User: The target is the lipoprotein SmpA/OmlA domain-containing protein from the Telluria group.

Target sequence: MMRKLTAILLAGALLTACGMPQIHHTQLTALDKGLAPPDVVARLKLEPSVIHNAQADGRTFEFYQYRMNNGMQTDQYLIVFEGAKLVYWGYLDELRKHPDKALAAAAGQVASAVLAVR

Starting nanobody: QVQLQESGGGLVQAGGSLRLSCAASGSIAGFQFMTWYRQAPGKQREWVATMRRDGKTLYASSVEGRFTLSRDNAKNTVYLQMNSLKPEDTAVYYCNLYKRGEQYWGQGTQVTVSS

Modelled complex:
């Protein structure tokens, strides 16, 4: 999905600082599954813009939301924790189709809140 | 620059308790994360517990139910109450404060749990 116009229009609110806070796709190479949330944030060098929680099939997931620059465009990106351990990361659409049904359901529960963040 | 000093470590028998303190030289109110790590000889540093600025606490599964994280903003101090201590909890415990891409570390306090 193309997000170029949305990213450009949002620049007006933070133009004087240095643009909208974002992570770059190359920073993902610093992540390892099992990391605790403060370790992930320290390696990404940026706090999440929003934190979401969802429970599905008796499992609890915490989603850290970031703006992700993939070298071509900027879009919303999710870093996923279960039991305070990093278990996955991806775009909302990818997480909603994840083979782990509880994770996919949890991503579906937070989808409206994720899409509402600019 | 905020400086951190851990204290409260020592030798304790299994089943005992200790309270660790992390005293900051300045305000802790603006830090996004206030975290304890530990490192035993020959092992990698291990995350123990984190408090977010909003007060939410997170614990490693190995300590959940036994350790309690708290803070006193007026004293610029973070605390780790450690109950039901086990020999496996033996380590140097480090305080870490995080804000806006920067981390601040203490020098550590030794905790030794005898069986």
């Amino acid at each position: 999905m193309m997000r170029k116009l949305t990213a450009i229009l949002l620049a007006g609110a933070l133009l004087t600082a240095c643009g909208m806070p974002q992570i770059h796709h190359t920073q993902l190479t610093a992540l390892d599954k099992g990391l605790a949330p403060p370790d992930v944030v320290a390696r990404l060098k940026l706090e999440p813009s929003v934190i979401h929680n969802a429970q599905a099939d008796g499992r609890t997931f915490e989603f850290y939301q970031y703006r992700m620059n993939n070298g071509m465009q900027t879009d919303q990106y999710l870093i996923v924790f279960e039991g305070a351990k990093l278990v996955y990361w991806g775009y909302l659409d990818e997480l909603r189709k994840h083979p782990d049904k509880a994770l996919a359901a949890a991503a579906g529960q937070v989808a409206s809140a994720v899409l509402a963040v600019r | 620059q905020v400086q951190l000093q851990e204290s409260g470590g020592g030798l304790v028998q299994a089943g005992g308790s200790l309270r660790l303190s992390c005293a900051a030289s300045g305000s802790i109110a603006g830090f996004q994360f206030m975290t304890w790590y530990r490192q035993a000889p020959g092992k990698q540093r291990e995350w123990v517990a984190t408090m977010r600025r909003d007060g939410k606490t997170l614990y490693a599964s190995s300590v959940e139910g036994r350790f309690t994280l708290s803070r006193d903003n007026a004293k610029n101090t973070v605390y780790l109450q450690m109950n039901s201590l086990k020999p496996e909890d033996t380590a140097v415990y480090y305080c870490n404060l995080y804000k806006r891409g920067e981390q601040y570390w203490g020098q550590g306090t030794q905790v030794t749990v005898s069986s």

Advisor: All structures and binding effects here are computed predictions, not measurements.

User: Numbering each chain sequentially, binder Arg52 lies against target Ile51 and forms a salt bridge with target Glu62. What does p.Arg52Leu do?

Advisor: It is predicted to weaken binding greatly, and no reliable pose emerges. Leucine is hydrophobic and cannot pair with the glutamate, which probably explains the loss.

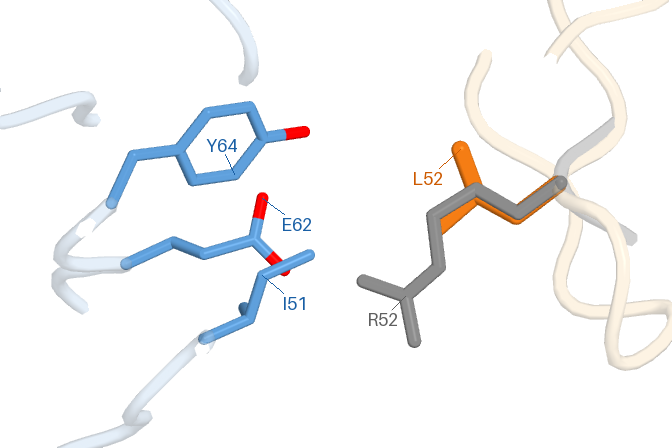
Substitution p.Arg52Leu overlaid on the earlier pose, with the old side chain gray, the new one orange, and target Ile51, Glu62 and Tyr64 blue. Throughout, dashed lines are the polar contacts of just the one model drawn; the text counts only contacts that most of the models share.

User: Gly101 in CDR3 grazes target Lys45 and Glu47. What about p.Gly101Asn?

Advisor: Predicted affinity is about unchanged, so glycine stays. Asparagine rests against target Lys45, but binder Tyr98 loses target Glu47, perhaps an even trade.

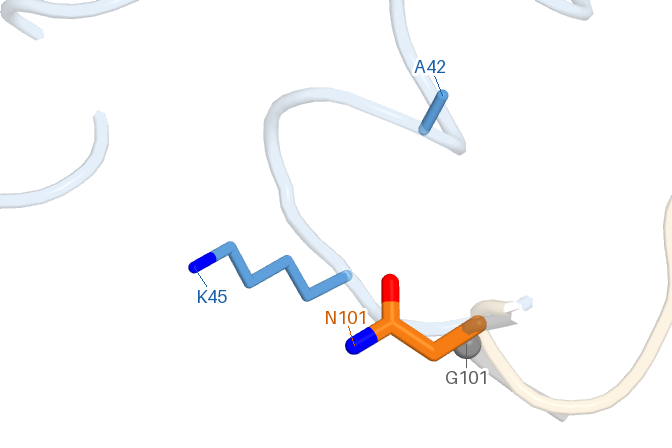
Substitution p.Gly101Asn with target Ala42 and Lys45.

User: In CDR2, Thr50 sits against target Pro38, and Tyr59 brushes target Ala84. And p.Thr50Glu with p.Tyr59Met?

Advisor: The modelled interface deteriorates severely, leaving no dependable pose. Burying a charge against proline may be costly, though neither substitution is isolated.

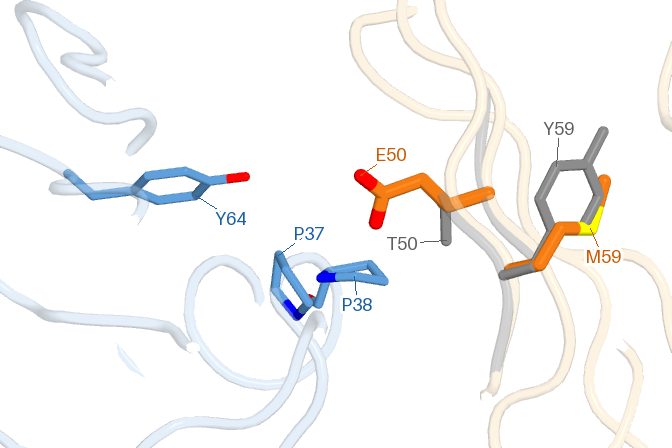
Substitutions p.Thr50Glu and p.Tyr59Met on the earlier pose, with target Pro37, Pro38 and Tyr64.

User: Binder Lys99 skims target Glu47, Gly101 skims target Lys45 and Glu47, and Gln103 skims target Ala42. What of p.Lys99Tyr, p.Gly101Trp and p.Gln103Val together?

Advisor: This variant is predicted to bind far worse and cannot be placed reliably. Two added aromatic rings might crowd or reshape CDR3, but the individual effects are unknown.

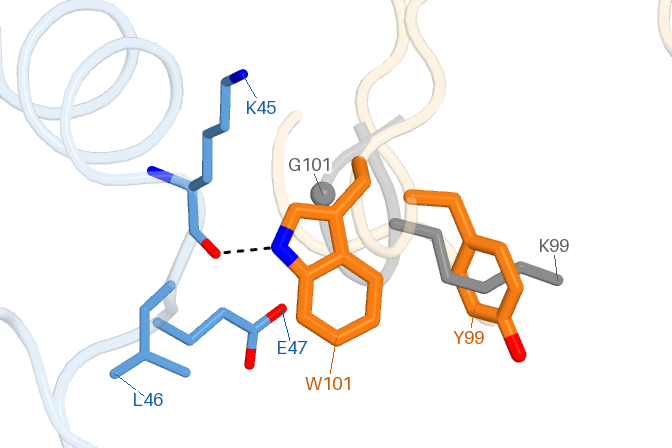
Substitutions p.Gly101Trp and p.Lys99Tyr with target Lys45, Leu46 and Glu47.

User: And p.Lys99Ser alone, replacing that marginal contact with target Glu47?

Advisor: Predicted binding holds level, and lysine stays. Serine makes no lasting contact, suggesting that this side chain contributes little.

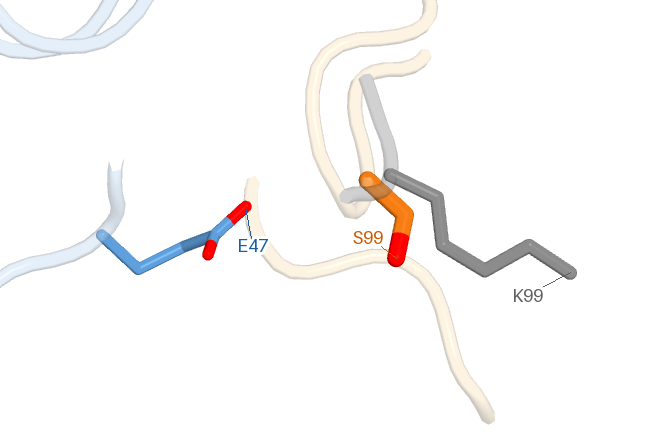
Substitution p.Lys99Ser with target Glu47.

User: Lys56 in CDR2 just reaches target Glu62, and the backbone of Arg100 in CDR3 hydrogen-bonds to target Glu47. How do p.Lys56Asp and p.Arg100Gln fare?

Advisor: Together they are predicted to diminish binding. Neither new residue holds a contact, and binder Tyr98 loses target Glu47, although binder Gln32 gains a hydrogen bond to it. A more negative surface may suit these glutamates poorly.

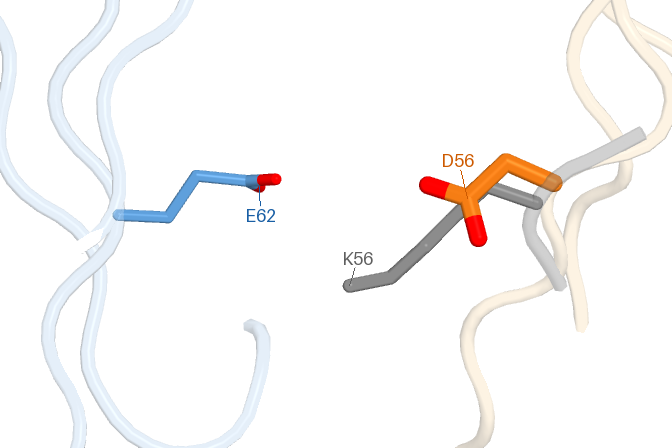
Substitution p.Lys56Asp with target Glu62.

User: Tyr98 in CDR3 leans on target Val41 and Glu47. What does p.Tyr98Ile do?

Advisor: Predicted affinity increases, and this becomes the working design. Isoleucine meets target Pro38, binder Phe33 shifts from that proline to target Glu47 and Tyr64, and binder Gln103 settles against target Ala42. The smaller, branched side chain probably lets the binder fit the target helix more closely.

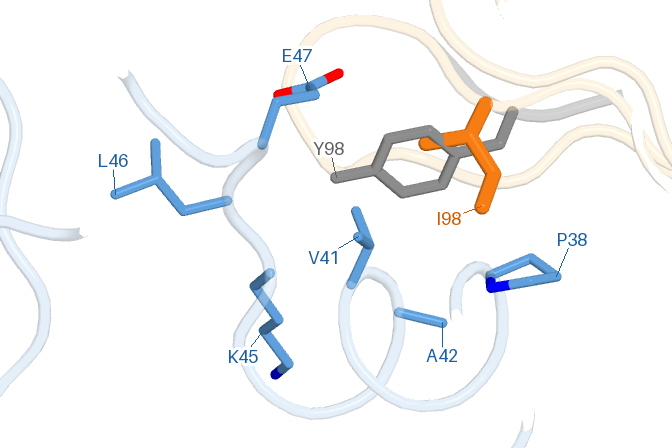
Substitution p.Tyr98Ile with target residues including Pro38, Val41, Ala42 and Glu47.

User: Binder Gly101 now makes a backbone hydrogen bond to target Glu47. What about p.Gly101Leu?

Advisor: Predicted affinity decreases sharply. Leucine contacts target Lys45 and Leu46, and binder Gln32 and Arg53 gain polar links to target Glu47. However, binder Phe33 trades target Glu47 and Tyr64 for Pro38, which binder Trp47 loses. The added bulk may unseat the neighboring packing.

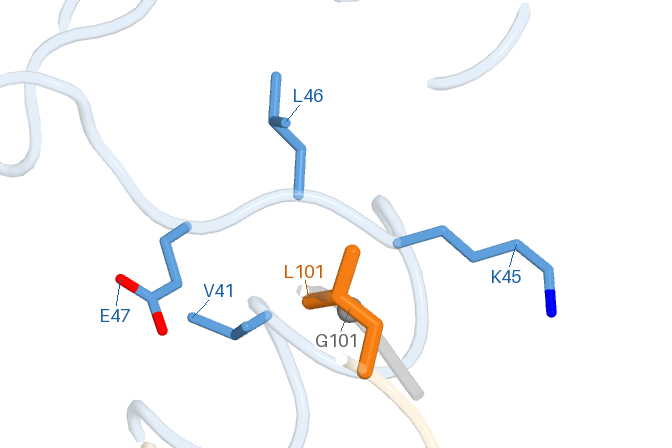
Substitution p.Gly101Leu with target Val41, Lys45, Leu46 and Glu47.

User: What if p.Arg52Lys, at the contact with target Ile51 and Glu62, joins p.Lys99His, at the faint contact with target Glu47?

Advisor: The pair is predicted to bind much worse, without a trustworthy pose. Lysine keeps the charge, so arginine's reach and forked tip may matter, though histidine could also contribute.

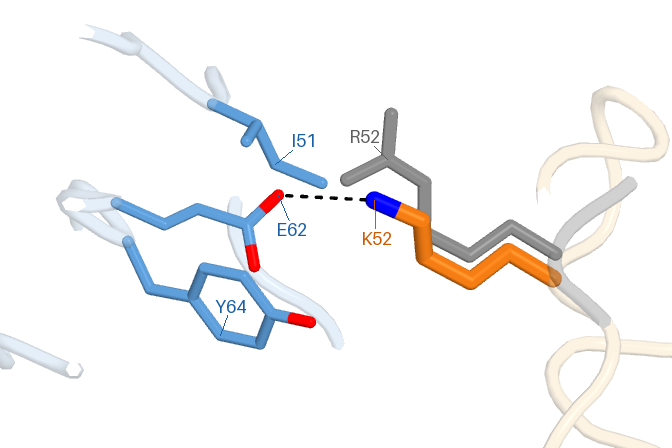
Substitution p.Arg52Lys with target Ile51, Glu62 and Tyr64.

User: Phe33 in CDR1 touches target Val41, Glu47 and Tyr64, binder Thr50 meets target Pro38, and binder Lys99 grazes target Glu47. And p.Phe33Leu, p.Thr50Phe and p.Lys99Arg?

Advisor: They are predicted to weaken binding drastically, and placement becomes uncertain. Losing one ring and forcing another against the proline are both plausible causes.

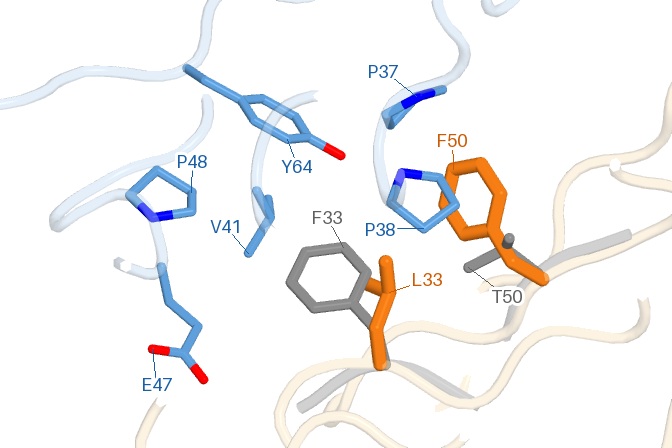
Substitutions p.Phe33Leu and p.Thr50Phe on the earlier pose, with target residues including Pro38, Val41 and Tyr64.

User: How about p.Gly101Pro, where the binder backbone bonds to target Glu47?

Advisor: The modelled interface deteriorates greatly, with no convincing pose. Proline lacks a backbone amide hydrogen and restricts loop shape, either of which could disrupt that bond.

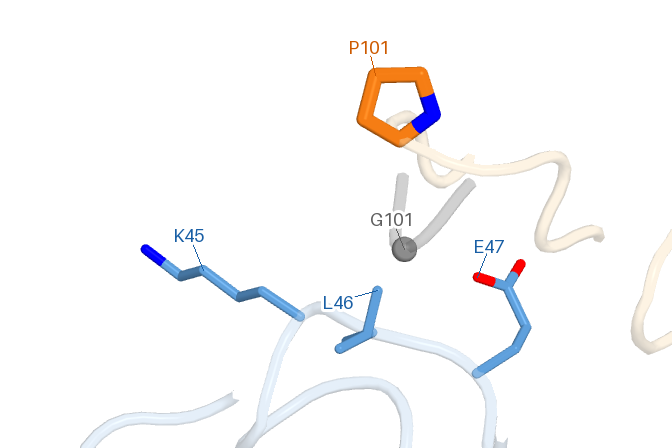
Substitution p.Gly101Pro on the earlier pose, with target Lys45, Leu46 and Glu47.

User: Binder Arg52 holds target Ile51 and Glu62, and binder Arg100 bonds to target Glu47. What does p.Arg52Leu do alongside p.Arg100His?

Advisor: The variant is predicted to bind worse. It adopts another pose, with leucine on target Asn70 and histidine brushing target Tyr88 and Trp89. Losing the salt bridge may release the original orientation.

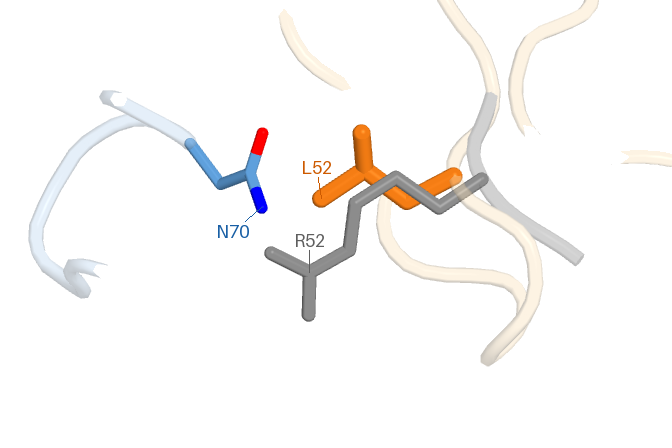
Substitution p.Arg52Leu with target Asn70, the earlier binder overlaid on the variant's pose.

User: And p.Arg52Val, at those same contacts, with p.Gln103Asp, where glutamine rests on target Ala42?

Advisor: Predicted affinity decreases steeply, and no pose is credible. Valine cannot form the salt bridge, and aspartate may suit the nonpolar alanine poorly.

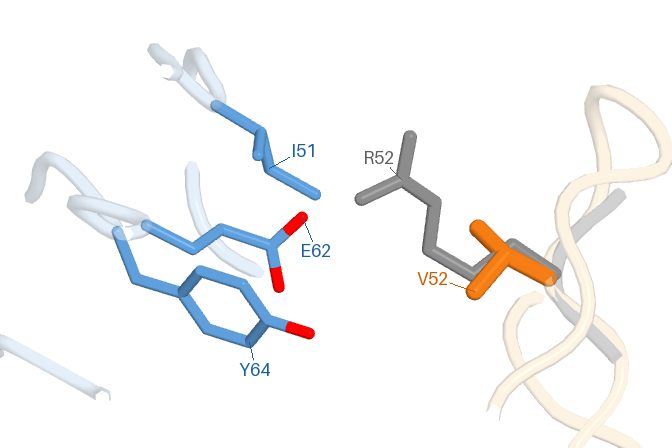
Substitution p.Arg52Val on the earlier pose, with target Ile51, Glu62 and Tyr64.

User: What about p.Arg52Ala alone, trimming the side chain that reaches target Ile51 and Glu62?

Advisor: It is predicted to diminish binding greatly. The pose changes and alanine has no stable contact, which supports the idea that arginine anchors the binder.

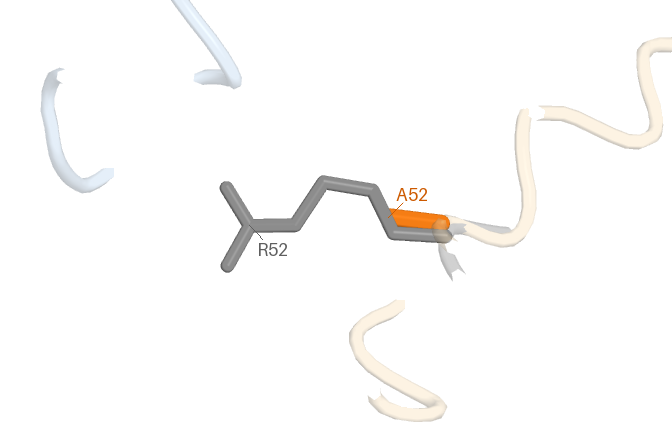
Substitution p.Arg52Ala, the earlier binder overlaid on the variant's pose, with no target residue near enough to draw.

User: Binder Thr50 still sits on target Pro38. What does p.Thr50Ile do?

Advisor: This variant is predicted to bind far worse and lacks a reliable pose. Isoleucine keeps threonine's branching but is larger and has no hydroxyl, suggesting that size or polarity matters here.

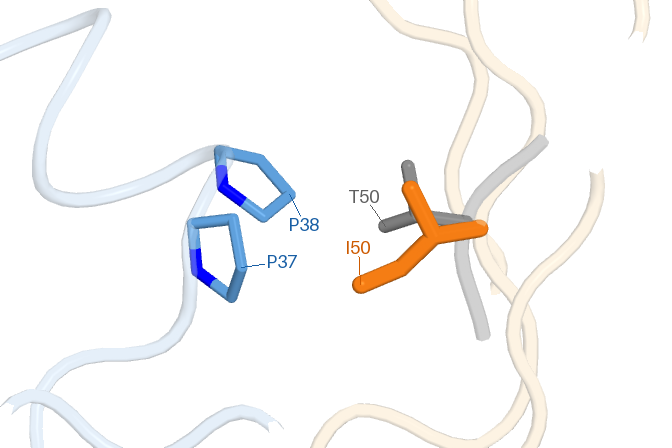
Substitution p.Thr50Ile with target Pro37 and Pro38.

User: Gln32 in CDR1 lies against target Glu47, to which binder Arg100 bonds through its backbone. What of p.Gln32Leu with p.Arg100Glu?

Advisor: They are predicted to strengthen binding, and both enter the working design. Leucine covers target Val41 and Glu47, while glutamate keeps the backbone bond. Binder Arg53 gains a salt bridge to target Glu47, and binder Phe33 exchanges that residue for target Pro37 and Pro38. Binder Trp47 loses target Pro38, and binder Gly101 loses its hydrogen bond. The hydrophobic packing and salt bridge may outweigh those losses, but neither substitution can be credited alone.

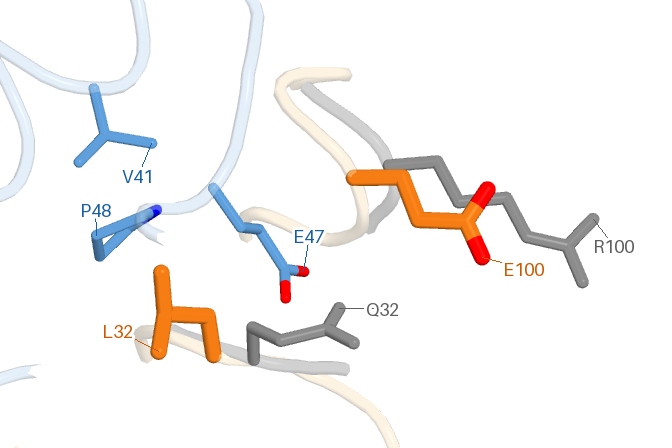
Substitutions p.Gln32Leu and p.Arg100Glu with target Val41, Glu47 and Pro48.

User: Met34 in CDR1 has no persistent contact, Leu58 in CDR2 now meets target Ala84, and binder Gly101 skims target Val41, Ala42 and Lys45 through Glu47. And p.Met34Leu, p.Leu58Phe and p.Gly101Asn?

Advisor: The modelled interface improves, and the working design takes all three. Binder Leu34 makes no lasting contact, while phenylalanine spans target Gly83 and Ala84. Asparagine lies against target Leu46 and makes hydrogen bonds with target Glu47 that involve both backbones. Binder Arg52 adds a hydrogen bond to target Tyr64, and binder Ile98 reaches target Val41 and Ala42. Asparagine alone is neutral in the starting design, so any benefit from it probably depends on its surroundings.

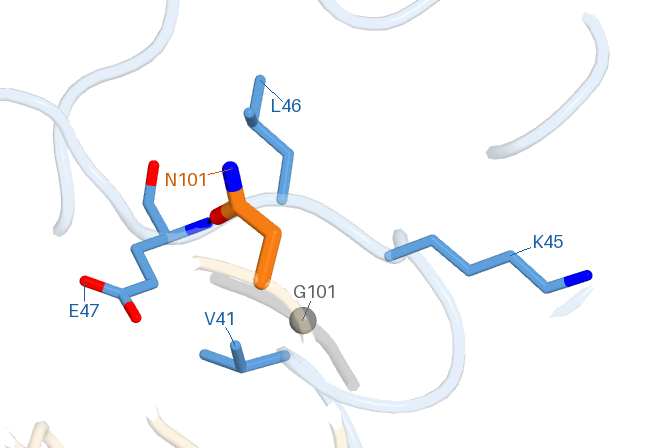
Substitution p.Gly101Asn with target Val41, Lys45, Leu46 and Glu47.

User: What does p.Asn101Ser do to those contacts with target Leu46 and Glu47?

Advisor: Predicted affinity is essentially the same, so asparagine stays. Serine keeps the hydrogen bonds without packing against target Leu46, which suggests that this packing is dispensable.

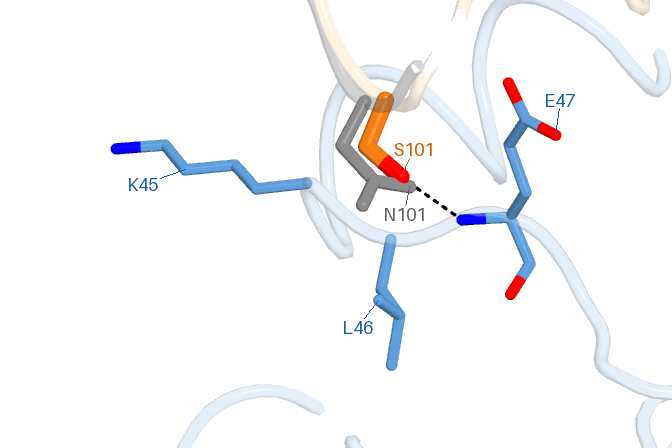
Substitution p.Asn101Ser with target Lys45, Leu46 and Glu47.

User: Thr35 in CDR1 touches target Pro38, and binder Tyr59 brushes target Ala84. How do p.Thr35Leu and p.Tyr59Thr fare?

Advisor: They are predicted to weaken binding severely, with no dependable pose. Leucine may crowd the proline, or removing tyrosine may unsettle CDR2.

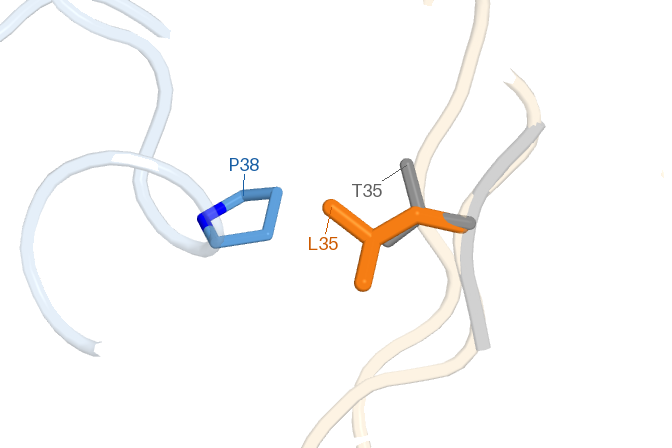
Substitution p.Thr35Leu on the earlier pose, with target Pro38.

User: Which design is best overall?

Advisor: The working design carrying p.Gln32Leu, p.Met34Leu, p.Leu58Phe, p.Tyr98Ile, p.Arg100Glu and p.Gly101Asn. It is predicted to bind far better than the starting nanobody, with a confidently modelled interface.

Final sequence: QVQLQESGGGLVQAGGSLRLSCAASGSIAGFLFLTWYRQAPGKQREWVATMRRDGKTFYASSVEGRFTLSRDNAKNTVYLQMNSLKPEDTAVYYCNLIKENEQYWGQGTQVTVSS

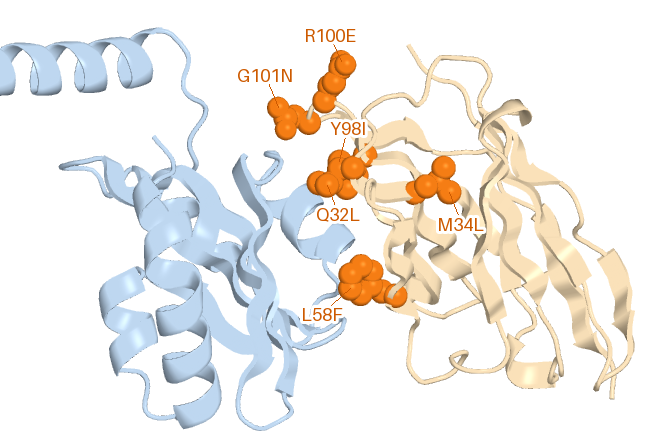
The final complex, with the target pale blue, the binder pale orange and side chains differing from the start as orange spheres.

User: What does this target want from a binder?

Advisor: The predictions favor close hydrophobic packing on the target helix bearing Pro37, Pro38, Val41 and Ala42, supplied by binder Leu32, Phe33 and Ile98, with small threonines at 35 and 50. Framework Tyr37 hydrogen-bonds to target Asp39, while the rings of binder Trp47 and Phe58 cover the target loop around Ala84.

They also favor arginine at binder position 52, paired with target Glu62, which binder Lys56 engages too. Target Glu47 takes a salt bridge from binder Arg53 and backbone hydrogen bonds from CDR3, where position 100 need not be positive and position 101 suits glycine, serine or asparagine.

The predictions argue against replacing binder Arg52, enlarging Thr50, or putting leucine or proline at 101. Bulk at binder position 35 also looks risky, though that evidence comes from a combined variant.